The target is the ribosomal silencing factor RsfS from Candidatus Stercoripulliclostridium: MEALALTELIYKVLDDKQGGDIEVVELGQSEIADYFVIATGKNFNHVRALAEEVEDKLAAQGVLATRREGLREGRWVVIDYDNVIVHIFSADTREFYCLEKLWKSRNTKSASDSKSE

The starting design is a 94-residue minibinder: SEEEREFEELYEEAERVDEEIEEVREAARRGDPEAKREYRRLLVRMLILQYKGGPFPEVGEIAREAFEEAPPNDFDEAFRIFMRELREYMRRRQ

A model of the two together, with the target as the first chain:
Amino acid sequence: MEALALTELIYKVLDDKQGGDIEVVELGQSEIADYFVIATGKNFNHVRALAEEVEDKLAAQGVLATRREGLREGRWVVIDYDNVIVHIFSADTREFYCLEKLWKSRNTKSASDSKSE
Amino acid sequence: SEEEREFEELYEEAERVDEEIEEVREAARRGDPEAKREYRRLLVRMLILQYKGGPFPEVGEIAREAFEEAPPNDFDEAFRIFMRELREYMRRRQ
């Protein structure tokens, strides 16, 4: 699946499962990924549920993560889909939004964000 | 303390990952498919380790400063700066 299409699917899955503050960061020339998709869960259990729902829905489309990390701690989960990396944080980790904001402000994606419909 | 042990273990793993990144970086940048996959995996691992370290004093500040200093989207350079500053921090704590 093309990276933008995958990003859009992940966004919808997170939104349908009540993920908070869902953000897309389009990384320019970066060796780590093309997109980050970032969401917040209300608590430990919600973070796990969001991660599981993303994996379940994407697996139904034949898309499997290459790895998943952080699920045990429930403070954040990272799901690696190669071109797209999903980050799901607990609400307790507000400091993480500072880094996410920095990534967004330093990225050329800001013009695209102003065009969002 | 248990928190200090956790942090030291995270730090030791971060050191190993940093070394592994250095070992595969050039081959990955030349386009070797296996090296590219491993390089990405290691960059993602370092991101996760940085997050796990966030509850410890100054680690979050070091991370923010590293990303401010590095070129946008250059996670490798950000992590190199982060590890340089983290090593200095650990040396002072000793």
């Amino acid at each position: 699946m093309e990276a933008l299409a995958l990003t859009e699917l992940i966004y919808k899955v997170l939104d349908d499962k009540q993920g908070g503050d869902i953000e897309v960061v389009e990384l320019g020339q970066s060796e780590i990924a093309d997109y980050f998709v970032i969401a917040t869960g209300k608590n430990f259990n919600h973070v796990r549920a969001l991660a599981e729902e993303v994996e379940d829905k994407l697996a139904a489309q034949g898309v499997l993560a290459t790895r998943r990390e952080g699920l045990r701690e429930g403070r954040w989960v990272v799901i690696d889909y190669d071109n797209v990396i999903v980050h799901i944080f607990s609400a307790d980790t507000r400091e993480f939004y500072c880094l996410e904001k920095l990534w967004k402000s330093r990225n050329t994606k800001s013009a695209s964000d102003s065009k969002s419909e | 303390s248990e928190e200090e042990r956790e942090f030291e273990e995270l730090y030791e793993e971060a050191e190993r990952v940093d070394e592994e990144i250095e070992e595969v970086r050039e081959a990955a940048r030349r386009g070797d498919p296996e090296a590219k996959r491993e390089y990405r995996r290691l960059l993602v691992r370092m991101l996760i380790l940085q997050y796990k370290g966030g509850p410890f004093p100054e680690v979050g500040e070091i991370a923010r400063e590293a990303f401010e200093e590095a070129p946008p989207n250059d996670f490798d350079e950000a992590f190199r700066i982060f590890m340089r500053e983290l090593r200095e921090y650990m040396r002072r704590r000793q």

The site on the target includes a loop carrying Glu31 and Ile32, strands bearing Arg67, Glu69, Trp76 and Asp80, and a largely nonpolar helical patch from Phe96 to Trp103. The binder meets it mainly with helix 2, helix 3 and the start of helix 4. All structures and binding outcomes here are predictions, with no measurements behind them. Each trial edits the best design so far, called the template.

## Trial 1: V44T

Is the V44T version predicted to bind better than the template? No, it comes out poorer.

In binder helix 2, Val44 rests against target Ile32. Threonine only grazes that residue and target Val78, Asp80 and Ile85, and binder Arg41 loses its backbone hydrogen bond to target Arg67. Trading a methyl for a hydroxyl probably weakens a nonpolar contact.

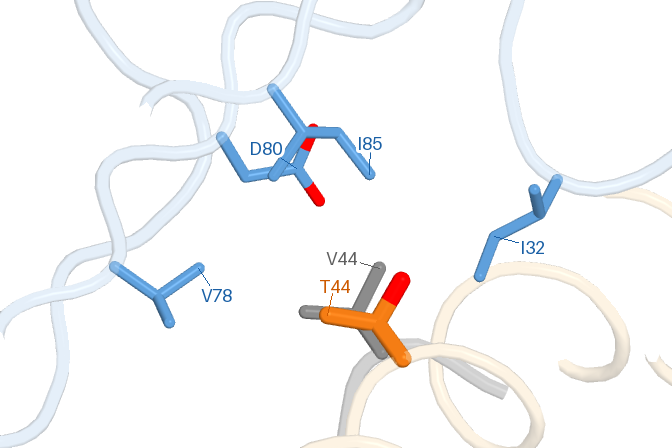
V44T is shown with the old side chain in gray, the new in orange, and target Ile32, Val78, Asp80 and Ile85 in blue. Here and below, any dashes link polar atoms that lie close in one sampled model; a bond that most other predictions lack is treated as absent in the text.

## Trial 2: R45D

Is the R45D variant expected to bind worse than the template? No, it is predicted to bind better, and it becomes the template.

Arg45, in binder helix 2, forms a salt bridge with target Glu69 but lies near the positive target Arg67. Aspartate pairs with Arg67 instead, and binder Val44 also settles against that arginine. Turning repulsion into attraction likely outweighs the lost bridge.

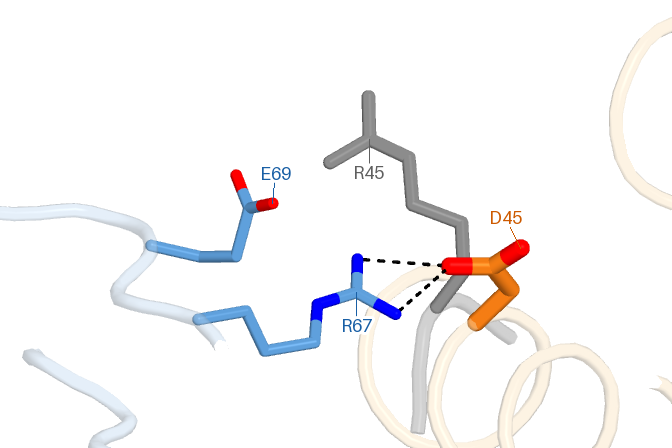
R45D is shown with target Arg67 and Glu69.

## Trial 3: I48M

Briefly, what does I48M do to predicted binding? It impairs it.

Ile48, in binder helix 2, lies against target Glu69 and Trp76. Methionine keeps both and reaches target Val78, but binder Val44 loses its contact with target Arg67. In this template, the longer, more flexible side chain may disturb neighbouring packing.

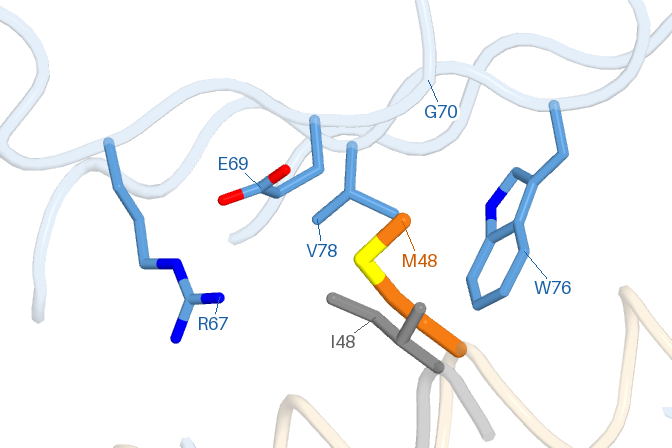
I48M is shown with target Arg67, Glu69, Trp76 and Val78.

## Trial 4: Y39N/L47V/F67V

Is modelled binding impaired by Y39N/L47V/F67V? Yes, severely.

In binder helix 2, Tyr39 hydrogen-bonds to target Glu31, and Leu47 touches target Ile32 and Trp103. Phe67, in binder helix 3, sits against target Leu99 and Trp103. The variant cannot be placed reliably, so its contacts are unknown. Shrinking all three side chains plausibly removes too much packing, though no single edit can be blamed.

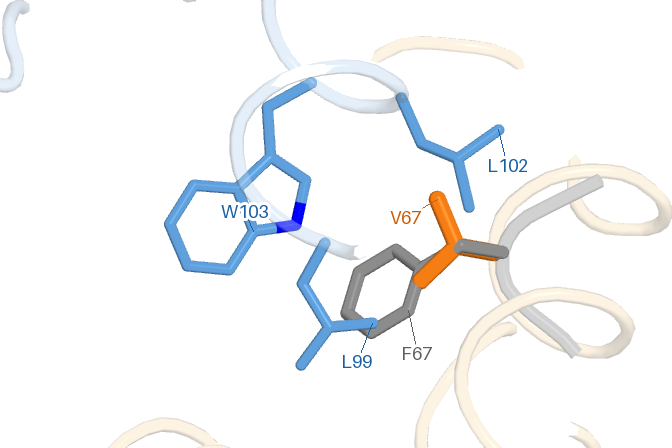
F67V is shown with target Leu99, Leu102 and Trp103, the variant overlaid on the earlier design's pose.

## Trial 5: R40Q

Does the R40Q variant gain or lose predicted affinity? It loses affinity in the model.

Arg40, in binder helix 2, forms salt bridges with target Asp80 and Asp82 and hydrogen-bonds to the target backbone at Ile32 and Asp82. Glutamine replaces this network with a hydrogen bond to the backbone of target Glu31. The acidic patch appears to favor a long, positive side chain.

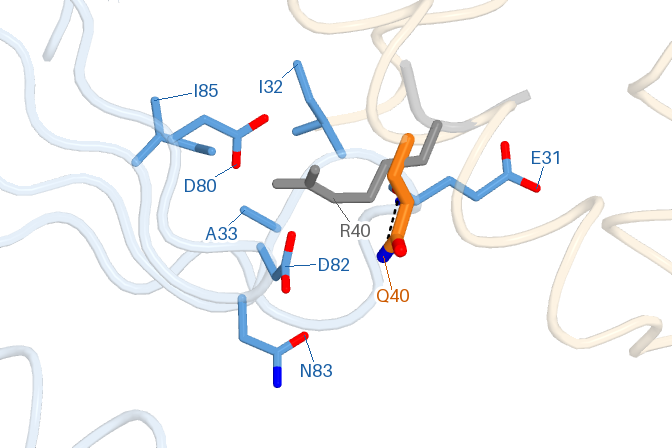
R40Q is shown with target Glu31, Ile32, Asp80 and Asp82.

## Trial 6: P71Y

Is P71Y neutral for predicted binding? No, it is highly detrimental.

Pro71, in the binder loop before helix 4, only brushes target Arg106. With tyrosine, which skims target Glu31 and Ile32, the binder shifts position. Binder Leu47, Ile48 and Tyr51 lose contact with target Trp103, Trp76 and Phe89, respectively. Proline's rigidity may hold the loop in a shape that supports the wider interface.

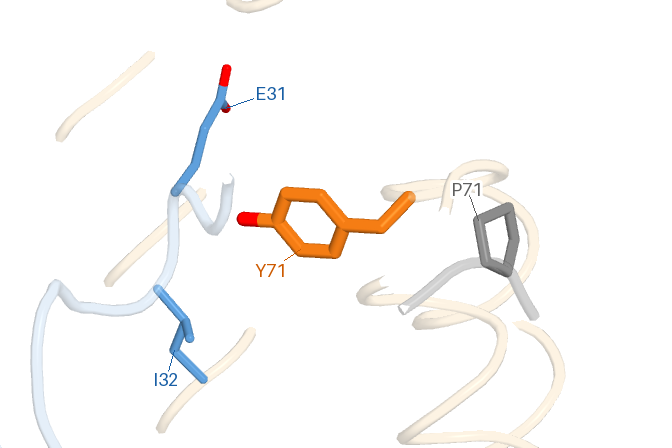
P71Y is shown with target Glu31 and Ile32, the old binder overlaid on the new pose.

## Trial 7: I48Y

Does I48Y make a better predicted binder than the template? No, a poorer one.

Tyrosine keeps binder Ile48's contact with target Glu69 but trades target Trp76 for Gly70. Binder Asp45 now lies near the like charge of Glu69, while binder Val44 and Arg64 lose their packing against target Arg67 and Leu102. The bulky ring may fit poorly against these strands.

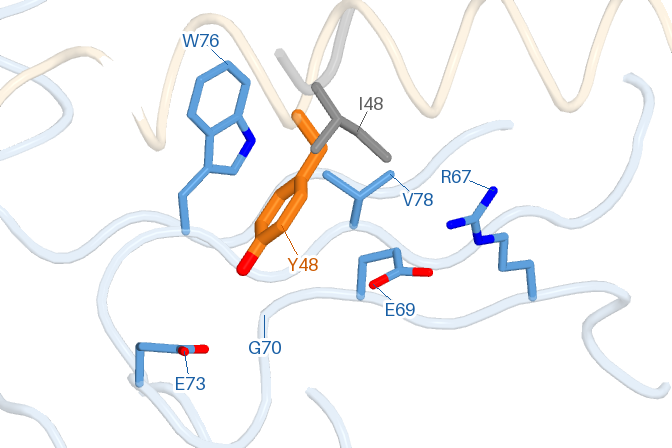
I48Y is shown with target Arg67, Glu69, Gly70 and Trp76.

## Trial 8: V44G

Is the V44G variant computed to bind worse than the template? Yes, far worse.

Binder Val44 nestles against target Ile32 and Arg67, which glycine hardly reaches. New contacts from binder Leu47 to target Phe36 and binder Tyr51 to target Leu99 do not compensate. As with threonine, lost nonpolar packing is a likely cause, and glycine may also destabilize the helix.

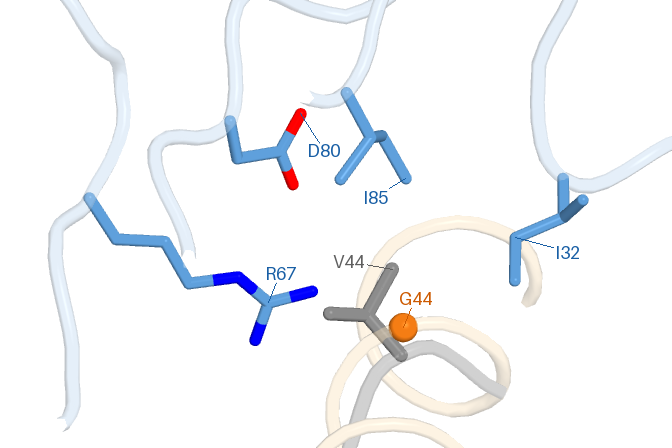
V44G is shown with target Ile32, Arg67, Asp80 and Ile85.

## Trial 9: D76L

In short, how does D76L affect modelled binding? It weakens it.

Asp76, in binder helix 4, has only a glancing contact with target Glu31, and leucine finds no lasting partner. Elsewhere, binder Arg41, Ile48 and Tyr51 lose interactions with target Arg67, Trp76 and Phe89, although Tyr51 gains target Tyr97. The local contacts do not explain these distant changes.

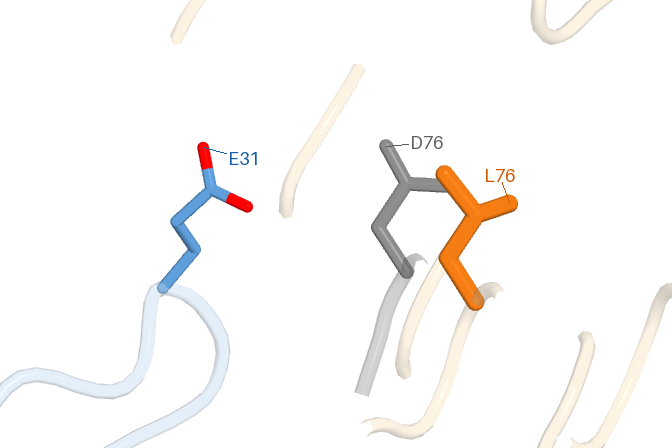
D76L is shown with target Glu31.

## Trial 10: L43T/Y51E/E69R

Does L43T/Y51E/E69R impair predicted binding? Yes, greatly.

In binder helix 2, threonine loosens Leu43's contact with target Ile32. Binder Tyr51 lies among target Trp76, Phe89 and Phe96; glutamate keeps Trp76, meets target Thr93 and Tyr97, and forms a salt bridge with target Arg75. Binder position 69 has no steady partner before or after. The binder shifts, and its Tyr39 loses target Glu31. Weaker nonpolar packing may be responsible, but the edits cannot be separated.

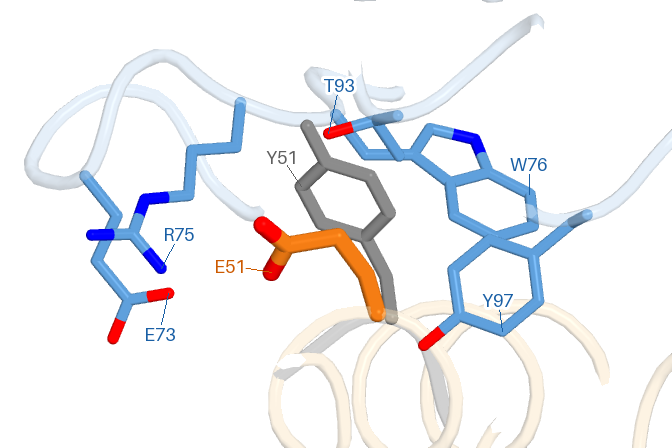
Y51E is shown with target Arg75, Trp76, Thr93 and Tyr97, the old binder overlaid on the new pose.

## Trial 11: Y39K/I48M/Y51A

Is the Y39K/I48M/Y51A variant expected to gain or lose affinity? It gains predicted affinity, and all three edits enter the template.

Binder Lys39 forms a salt bridge with target Glu31, where tyrosine offered a hydrogen bond. Binder Met48 leaves target Trp76 and spreads across Arg67, Arg68, Glu69 and Val78. Binder Ala51 keeps Trp76 but gives up target Phe89 and Phe96.

Since I48M alone is unfavorable, context seems to matter. Alanine may make room for methionine, or the other edits may simply outweigh its cost.

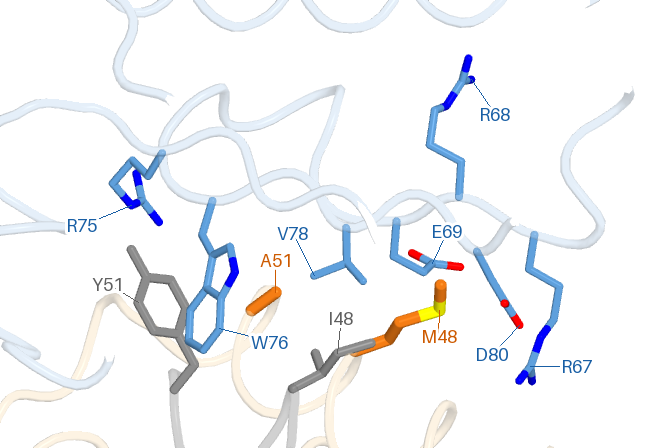
I48M/Y51A is shown with target Arg67, Arg68, Glu69, Trp76 and Val78.

## Trial 12: F75G

Is F75G a neutral edit as far as computed binding goes? No, it is very damaging.

Phe75, in binder helix 4, fits against target Ile32, Phe36 and Trp103. Glycine only skims target Leu102, Trp103 and Arg106, and the binder moves, gaining some contacts and losing others. The ring probably anchors it in this hydrophobic cluster.

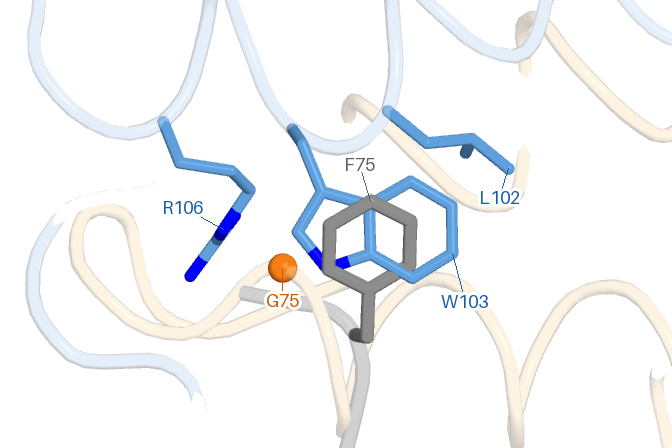
F75G is shown with target Leu102, Trp103 and Arg106, the old binder overlaid on the new pose.

## Trial 13: R64Y

Is the R64Y version predicted to bind better than the template? No, they are on par, and the template stays.

Arg64, in binder helix 3, leans on target Tyr97. Tyrosine meets target Cys98 and Leu102 instead, while binder Glu68 loses Leu102. The exchange appears roughly even.

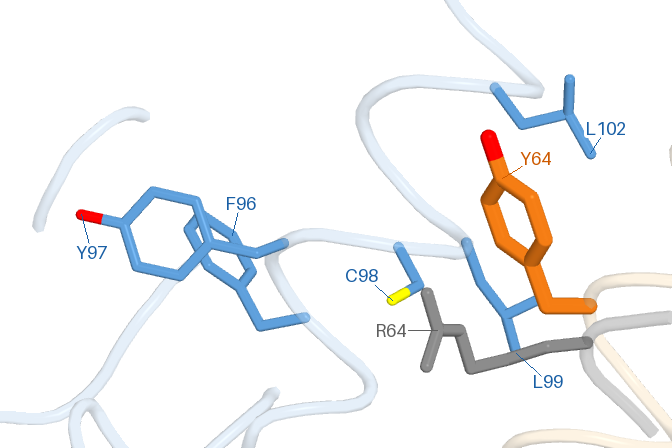
R64Y is shown with target Tyr97, Cys98 and Leu102.

## Trial 14: A51L/G60N/D76L

Is the A51L/G60N/D76L variant modelled as a worse binder than the template? Yes, much worse.

Binder Leu51 touches target Trp76, as alanine does. In binder helix 3, Asn60 contacts target Phe96 and hydrogen-bonds to Tyr97, both of which glycine scarcely reaches. Binder Leu76 removes a like charge near target Glu31 but has no steady partner. Binder Leu47, Met48 and Glu68 lose target His87, Arg68 and Leu102, respectively. D76L, unfavorable alone on an earlier template, may contribute, as may crowding by the larger residues.

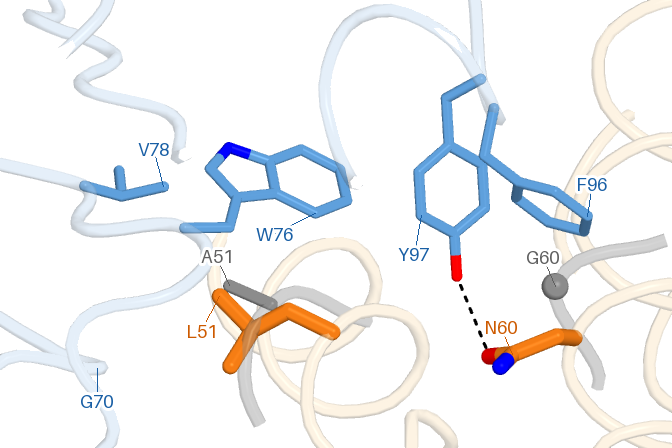
A51L/G60N is shown with target Trp76, Phe96 and Tyr97.

## Trial 15: E68A

Briefly, what is the predicted effect of E68A on binding? Essentially none, so the template stays.

Alanine preserves the contact that Glu68, in binder helix 3, makes with target Leu102, and binder Lys52 gains packing against target Glu69. The acidic group seems dispensable beside a nonpolar partner.

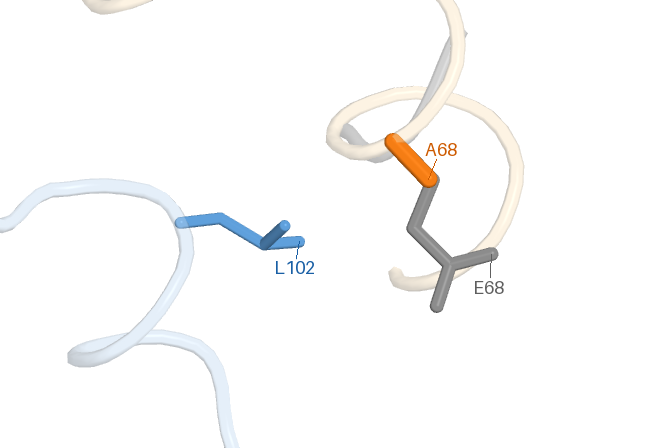
E68A is shown with target Leu102.

## Trial 16: E68K

Is computed binding impaired by E68K? No, it is preserved, though the edit is not carried forward.

Binder Lys68 also lies against target Leu102, and its backbone hydrogen-bonds to target Arg106 without evident benefit. Negative, neutral and positive residues fare alike, suggesting that charge matters little here.

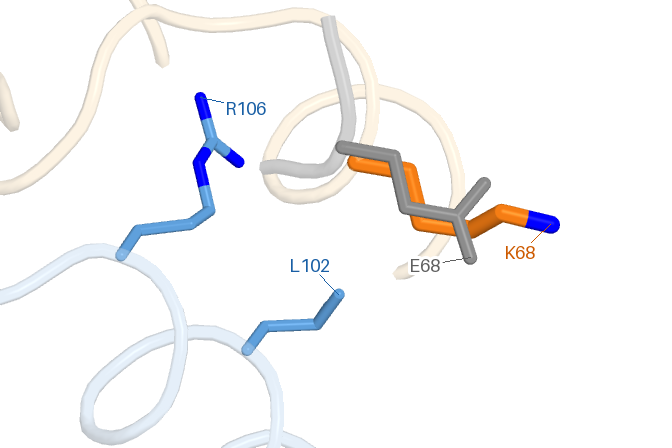
E68K is shown with target Leu102 and Arg106.

## Trial 17: K52R

Does the K52R variant gain or lose modelled affinity? Neither; the prediction is about the same, and the template stays.

At position 52 in binder helix 2, lysine and arginine both merely graze target Glu69. Keeping the same charge at a marginal contact presumably changes little.

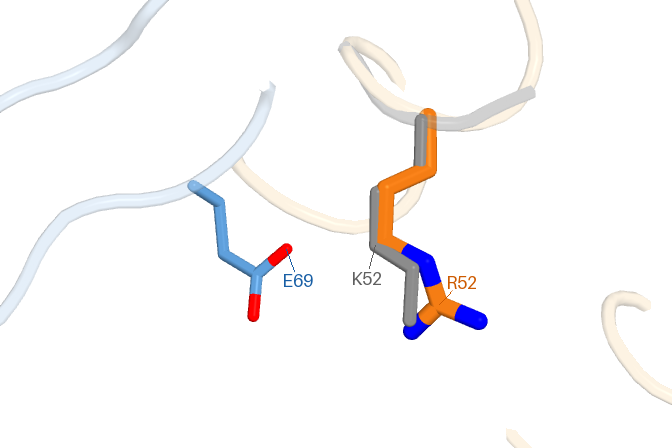
K52R is shown with target Glu69.

## Trial 18: A63V

Is A63V neutral for predicted binding? No, it is beneficial, and it joins the template.

Ala63, in binder helix 3, has no lasting contact with the target. Valine reaches target Tyr97, and binder Leu43 regains target Ile32. The added methyl groups probably supply useful nonpolar surface against the aromatic ring.

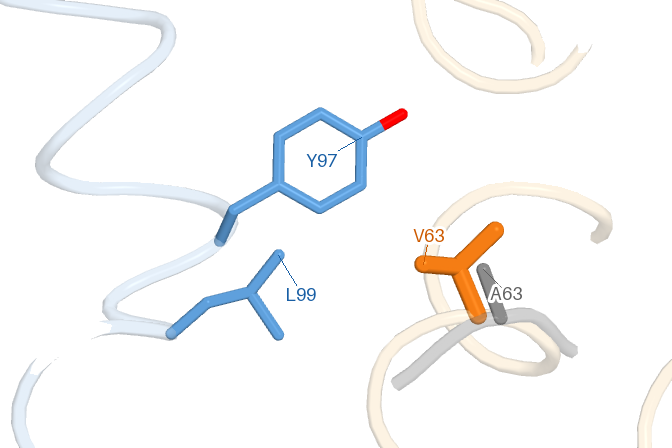
A63V is shown with target Tyr97 and Leu99.

## The resulting design

The best design overall carries Y39K/R45D/I48M/Y51A/A63V: SEEEREFEELYEEAERVDEEIEEVREAARRGDPEAKREKRRLLVDMLMLQAKGGPFPEVGEIVREAFEEAPPNDFDEAFRIFMRELREYMRRRQ

It is predicted to bind far better than the starting design, and its interface is modelled with confidence.

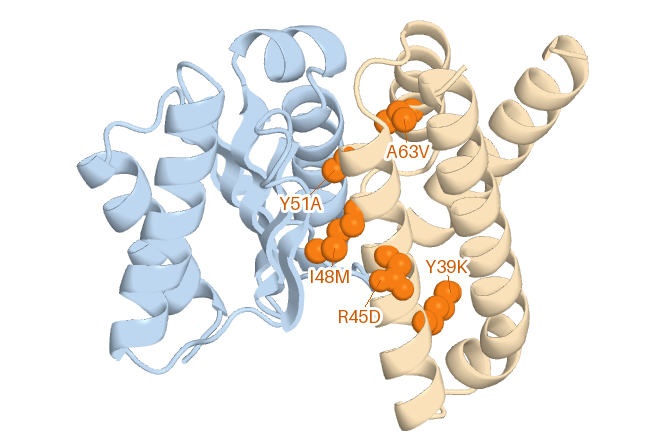
The final complex is shown with the target in pale blue, the binder in pale orange, and side chains that differ from the start as orange spheres.

The predictions favor a nonpolar centre with matched charges around it. The clearest anchors are the aromatic binder Phe75, against target Leu27, Ile32, Phe36 and Trp103, and the branched binder Val44, against target Ile32 and Arg67. Valine at binder position 63 adds packing against target Tyr97. Binder Leu43, Leu47 and Phe67 also make hydrophobic contacts, though their individual importance is untested.

Among the charges, the predictions favor binder Arg40 facing target Asp80 and Asp82, and binder Asp45 facing target Arg67. Binder Lys39, paired with target Glu31, is supported only as part of a set with the flexible Met48 and small Ala51. Binder positions 52, 64 and 68 tolerate the replacements tried.

On the binder, the predictions argue against glycine at 44 or 75, threonine at 44, glutamine at 40, tyrosine at 48, and shrinking several packing residues together. They also favor keeping binder Pro71 and Asp76, which hardly touch the target but whose replacement disturbs contacts elsewhere.